A lone phenylalanine marked the binding site on the sporulation protein YabP from Halanaerobiaceae. It lay on a strand, among valines, leucines and charged side chains, facing a helical minibinder of 94 residues.

Target sequence: MKNQQDTGKENIAAHSFSLNNRKQLNMTGVKEVVTFNENKVILQTTQGNLSIKGEDLNIHNLNLDDGSVKIEGYVSSLEYTDKINSKGLLNKLFK

Starting binder: MSEEEREEYFRRVRRAIMRAAFRRAKARGVPEEQITKALVAAANIFNQVEDIDLEKVLEAVRRLRAESSDPNERAVAEIMEEILELYIAEAANQ

In silico complex, binder last:
């Protein structure tokens, strides 16, 4: 492999999302699900980490080969958190 | 190693395990919806374990495999168990 495993060739589409009625969220460019429960989803995307908060969140399709995911539930916020070198902030988000 | 390097290593190990489990379960014919559910459960197991303690993750995965009544969930948990055992054995040889 030309790069290490996490930076090698992946056939993941460019990152995008559509949110319908604040209830159906379709997304591409997803590399990994970091956290999931009914109120919070944290995803690693090709454009940075994404925090999604809401109610009754559920993931229907997660395809780690093409980077697609479908999330249903009421979405209250989407926030990109791409300052990965902010050690204290990152720890607070995961604790 | 530095705190930043340790956190990055943890993310890479976790991502590698999750991706390997996804690919092996798909190759075994596990339905995609059931793989998704099992991977969500696995992500939450990783979140419950502070610091990189793969043996505690392995314990939780073994309990999931033993207690689940869903054969697809058990299959994914079995795959994860095998992968985790390899990573733990490799870390013990450092």

All structures and outcomes described here were model-based predictions, untested by experiment. Each mutant was compared with the parent sequence, the best design up to that point, and all replacements were in the binder.

## Positions 11 and 23

The Arg11→Val/Arg23→Asn mutant was predicted to bind far worse, with no reliable pose. On helix 1, Arg11 had only grazed target Ile84, but Arg23 had formed a salt bridge with target Asp65, which neutral asparagine could not reproduce.

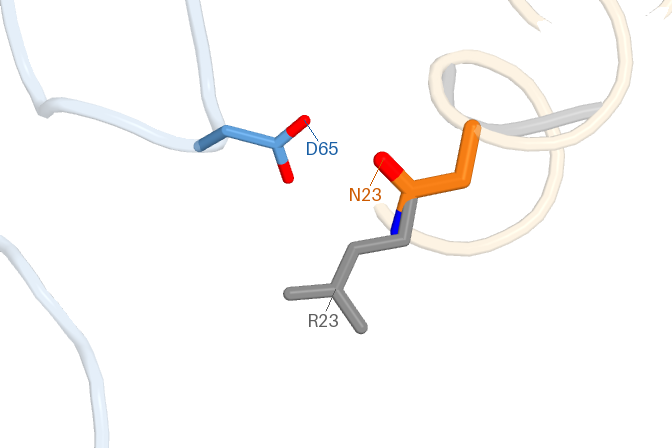
Arg23→Asn near target Asp65, overlaid on the parent pose, with the old side chain gray, the new one orange and target residues blue. Here and below, any dashes link polar atoms that lie close in one sampled model; a bond that most other predictions lack is treated as absent in the text.

## Positions 15 and 18

If tested, Arg15→Asn/Met18→Trp was expected to fall far behind the parent sequence. Arg15 had paired with target Glu10 and rested against target Lys31, while Met18 brushed target Leu64. Lost charge or added bulk might explain why no convincing complex emerged.

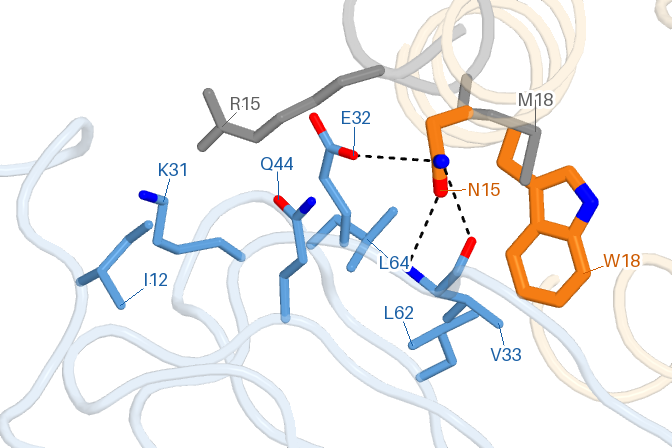
Arg15→Asn/Met18→Trp amid target Lys31, Glu32 and Leu64.

## Positions 4 and 39

With Glu4→Leu/Leu39→Gln, the binder was predicted to hold far less strongly, and its placement became uncertain. Glu4 had no lasting target contact. Leu39, on helix 2, had packed against target Leu62, a greasy surface probably ill suited to an amide.

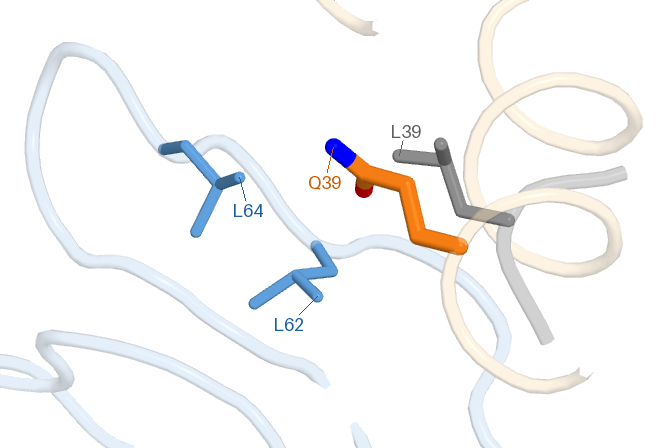
Leu39→Gln beside target Leu62 and Leu64.

## Positions 12 and 15

Arg12→Gln/Arg15→Lys greatly weakened predicted binding and left the pose unresolved. Arg12 had made no persistent contact. Lysine kept the charge at 15, but perhaps lacked the reach and broad guanidinium group with which arginine had met target Glu10.

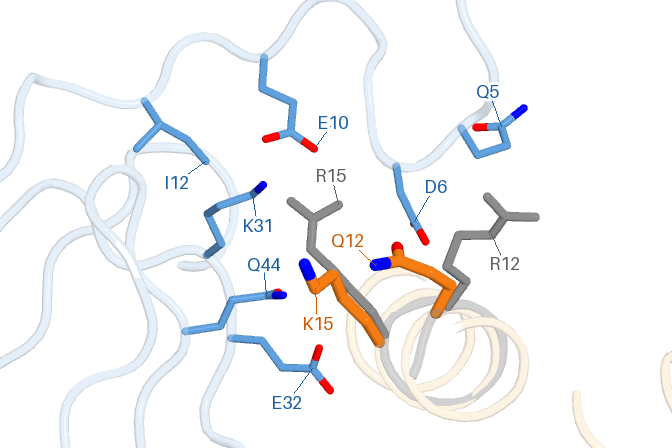
Arg12→Gln/Arg15→Lys overlaid on the parent pose, near target Glu10, Lys31 and Glu32.

## Positions 36 and 44

For Thr36→Ser/Asn44→Ile, the prediction was far poorer binding, without a dependable pose. On helix 2, Thr36 had packed against target Ile59, His60 and Leu62 and hydrogen-bonded to the Leu62 backbone, while Asn44 bonded to the backbone of target Phe36. Serine gave up a packing methyl group, and isoleucine's side chain could form no hydrogen bond.

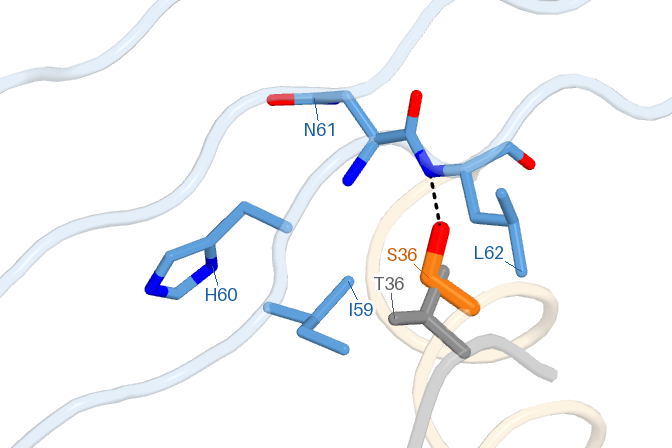
Thr36→Ser beside target Ile59, His60, Asn61 and Leu62.

## Positions 18 and 43

Met18→Tyr/Ala43→Gln was expected to trail the parent sequence badly. Met18 had lightly touched target Leu64, and Ala43 target Val33 and Val34. Both replacements were larger and may have crowded the interface, though the model gave no trustworthy pose to confirm this.

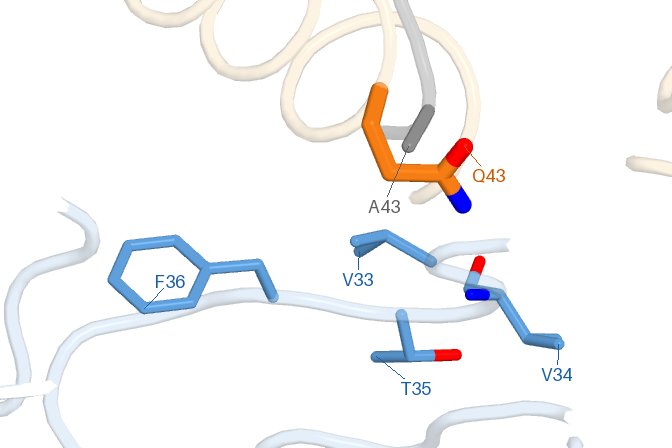
Ala43→Gln overlaid on the parent pose, beside target Val33 through Phe36.

## Positions 19 and 44

Carrying Arg19→Tyr/Asn44→Leu, the binder was predicted to attach far less strongly and found no clear position. Arg19 had packed against target Glu10 and Leu64 and formed a salt bridge with the former. Tyrosine removed that charge, while leucine removed the amide bonded to the target's Phe36 backbone.

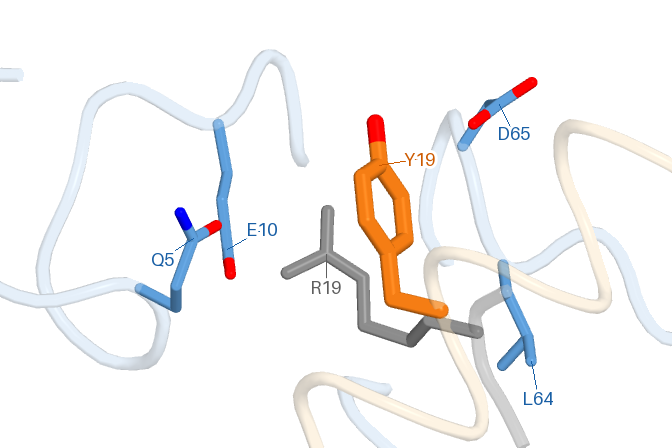
Arg19→Tyr overlaid on the parent pose, near target Glu10, Leu64 and Asp65.

## Positions 15 and 18 again

Arg15→His/Met18→Trp sharply weakened predicted binding, leaving no credible pose. Short and mostly neutral, histidine was probably a poor partner for target Glu10. Tryptophan near target Leu64 was an equally plausible cause, having also appeared in the earlier mutant at these positions.

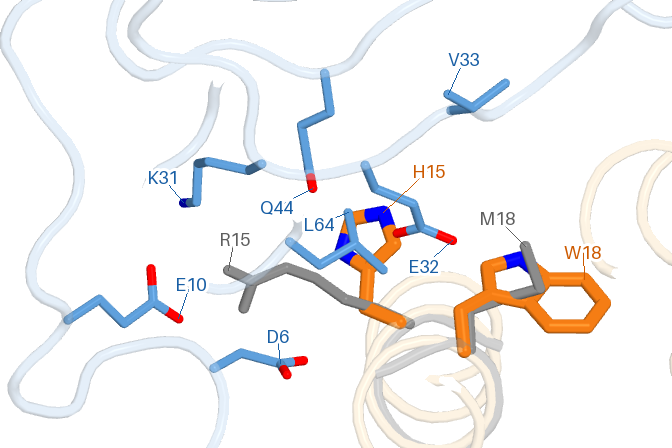
Arg15→His/Met18→Trp overlaid on the parent pose, among target Glu10, Lys31 and Leu64.

## Positions 14 and 44

The Arg14→Trp/Asn44→Gln mutant was predicted to bind far worse, with its orientation undetermined. Arg14 had formed a salt bridge with target Glu32 and a hydrogen bond to the target's Val34 backbone. Tryptophan lacked the charge, and glutamine's extra methylene may have pushed the amide at 44 out of register.

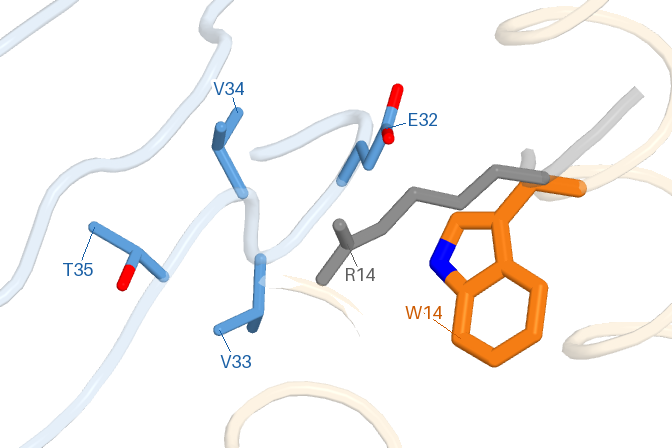
Arg14→Trp beside target Glu32 through Thr35.

## Positions 47 and 55

If tested, Asn47→His/Glu55→Ala was expected to come out ahead of the parent sequence. Asn47, on helix 2, had hydrogen-bonded to target Thr35 and the Val34 backbone; histidine packed against Thr35 instead. Binder Asn44 took up a hydrogen bond to Thr35, binder Ala43 settled against target Val33, and binder Arg15 no longer held its charge close to target Lys31.

Position 55, on helix 3, had no regular target contact in either form. A snugger fit along the strand was a plausible explanation, though neither replacement was tried alone. This mutant became the parent sequence.

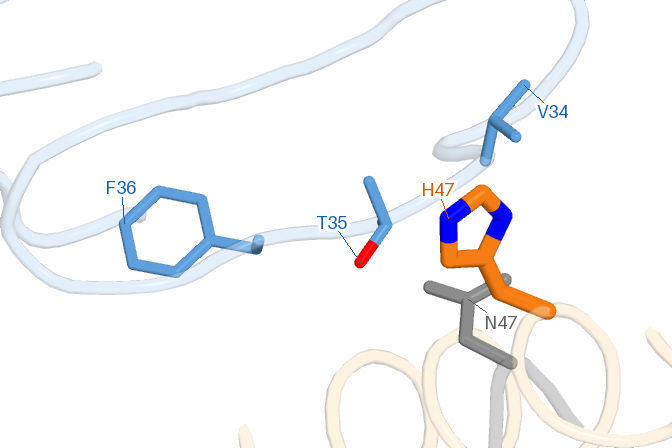
Asn47→His beside target Val34, Thr35 and Phe36.

## Positions 15 and 40

With Arg15→Lys/Val40→Ala, the binder was predicted to hold far less strongly and lost its defined pose. Lysine again altered the partner of target Glu10. Val40 had packed against target Phe36 and Ile59, where alanine probably left a gap.

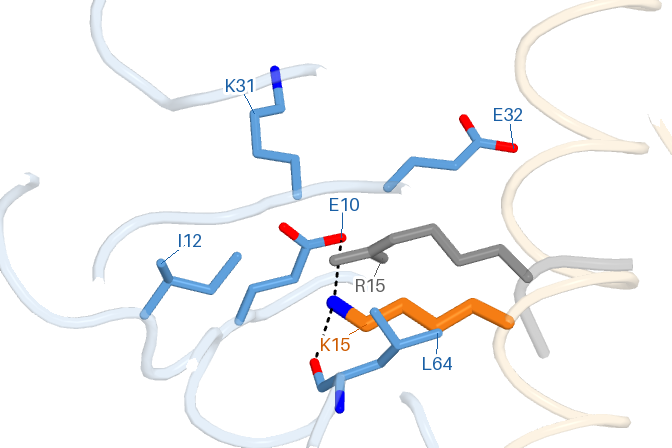
Arg15→Lys near target Glu10, Lys31 and Glu32.

## Positions 11 and 13

Arg11→Glu/Val13→Leu greatly weakened predicted binding, and no reliable complex formed. Neither helix 1 residue had consistently touched the target in the parent sequence, so the contacts did not explain the result.

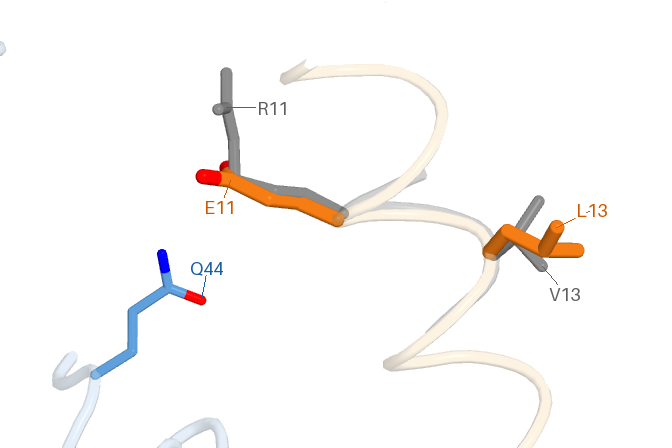
Arg11→Glu/Val13→Leu overlaid on the parent pose, with target Gln44.

## Positions 33 and 40

For Glu33→Thr/Val40→Ile, the prediction was poorer binding. Position 33 only skimmed target His60 before and after. Isoleucine kept valine's contacts with target Phe36 and Ile59 and also reached target Val33, but binder Ala43 lost its hold there. Binder Thr36 gained packing against target Asn61, and binder Arg15 again neared the like charge of target Lys31. The extra bulk may merely have displaced existing packing.

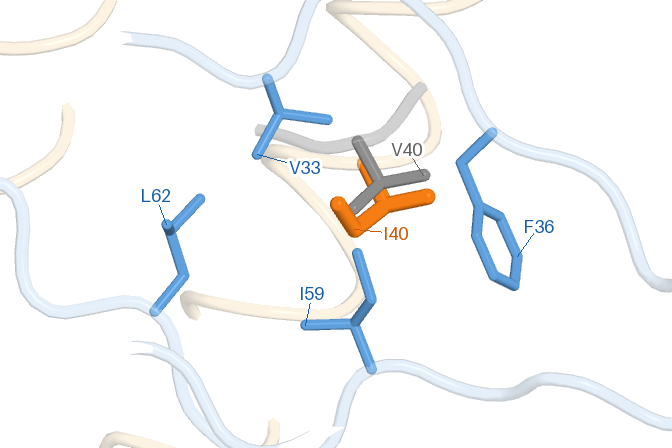
Val40→Ile among target Val33, Phe36, Ile59 and Leu62.

## Positions 19 and 43

Arg19→Glu/Ala43→Pro was expected to finish far behind the parent sequence, with no settled pose. Arg19 had engaged target Glu10 and Leu64, including the latter's backbone, and glutamate presumably turned attraction to Glu10 into repulsion. Proline may also have distorted helix 2 where Ala43 met target Val33.

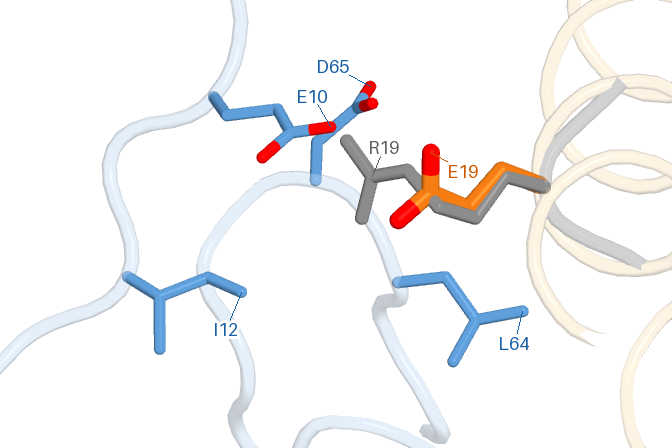
Arg19→Glu near target Glu10, Leu64 and Asp65.

## Positions 11 and 22

With Arg11→Glu/Phe22→Gln, the binder was predicted to hold more strongly. Glu11 formed a salt bridge with target Lys31, despite lying near the like charge of target Glu32. Phe22 had rested on target Asn63, Leu64 and Asp65; glutamine kept the Leu64 packing and hydrogen-bonded to the backbones of target Leu62 and Leu64.

The pose shifted. Binder Arg15 packed against target Glu32 while nearing the charge of Lys31, binder Arg23 reached target Gly8, and binder Thr36 lost its contacts with target His60 and Leu62. Since Glu11 had fared badly alongside Leu13, any benefit from it apparently depended on context. Both replacements entered the parent sequence.

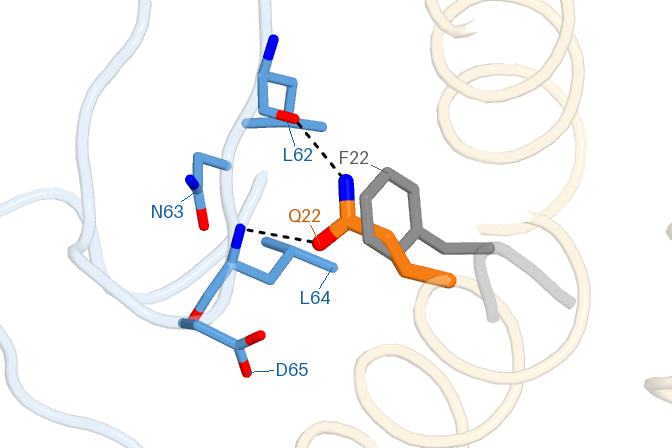
Phe22→Gln beside target Leu62 through Asp65.

## Positions 68 and 86

Ser68→Val/Leu86→Glu improved predicted binding. Loop position 68 had no sustained target contact either way, and on helix 4, glutamate lost leucine's faint touch on target Gln5. Binder Thr36 and Val40 gained packing against target His60 and Ile59, respectively, so the effect was probably indirect. Both replacements were kept.

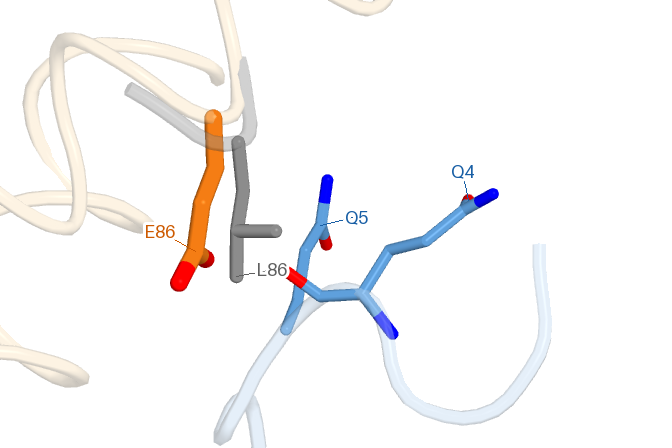
Leu86→Glu near target Gln4 and Gln5.

## What the predictions favored

The best design carried Arg11→Glu/Phe22→Gln/Asn47→His/Glu55→Ala/Ser68→Val/Leu86→Glu. It was predicted to bind far better than the starting binder, with a confidently modelled interface.

Final binder: MSEEEREEYFERVRRAIMRAAQRRAKARGVPEEQITKALVAAANIFHQVEDIDLAKVLEAVRRLRAEVSDPNERAVAEIMEEILEEYIAEAANQ

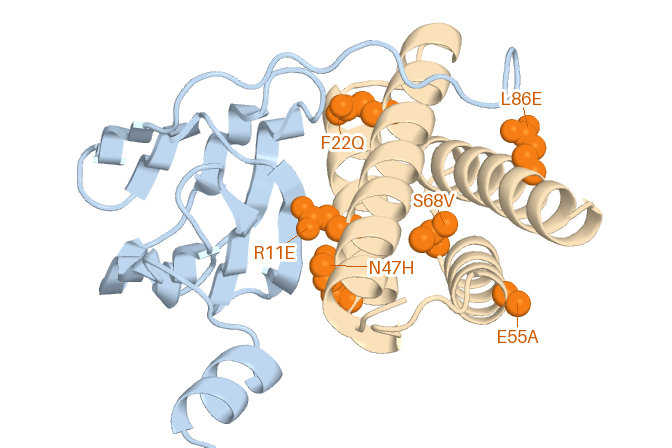
The final complex, with the target pale blue, the binder pale orange and side chains differing from the start as orange spheres.

On helix 1, the predictions favored complementary charges: binder arginines at 14 for target Glu32, 15 and 19 for Glu10, 23 for Asp65 and 24 for Asp6, with glutamate at 11 for Lys31. Binder Met18 covered target Leu64, and Gln22 supplied an amide for the nearby backbone.

On helix 2, they favored compact side chains: binder Thr36 against target Ile59, His60 and the Leu62 backbone, Val40 against target Phe36 and Ile59, and Ala43 against target Val33. Binder Asn44 bonded to the target's Phe36 backbone, while His47 finally hydrogen-bonded to target Glu32 and the Val33 backbone and packed against Val34.

Because replacements came in pairs, individual blame remained an inference. The predictions nevertheless argued against replacing the arginines at 14, 15, 19 or 23, even with lysine at 15, and against aromatic bulk at 18, a polar residue at 39, resizing 36 or 40, glutamine or proline at 43, and giving up asparagine at 44.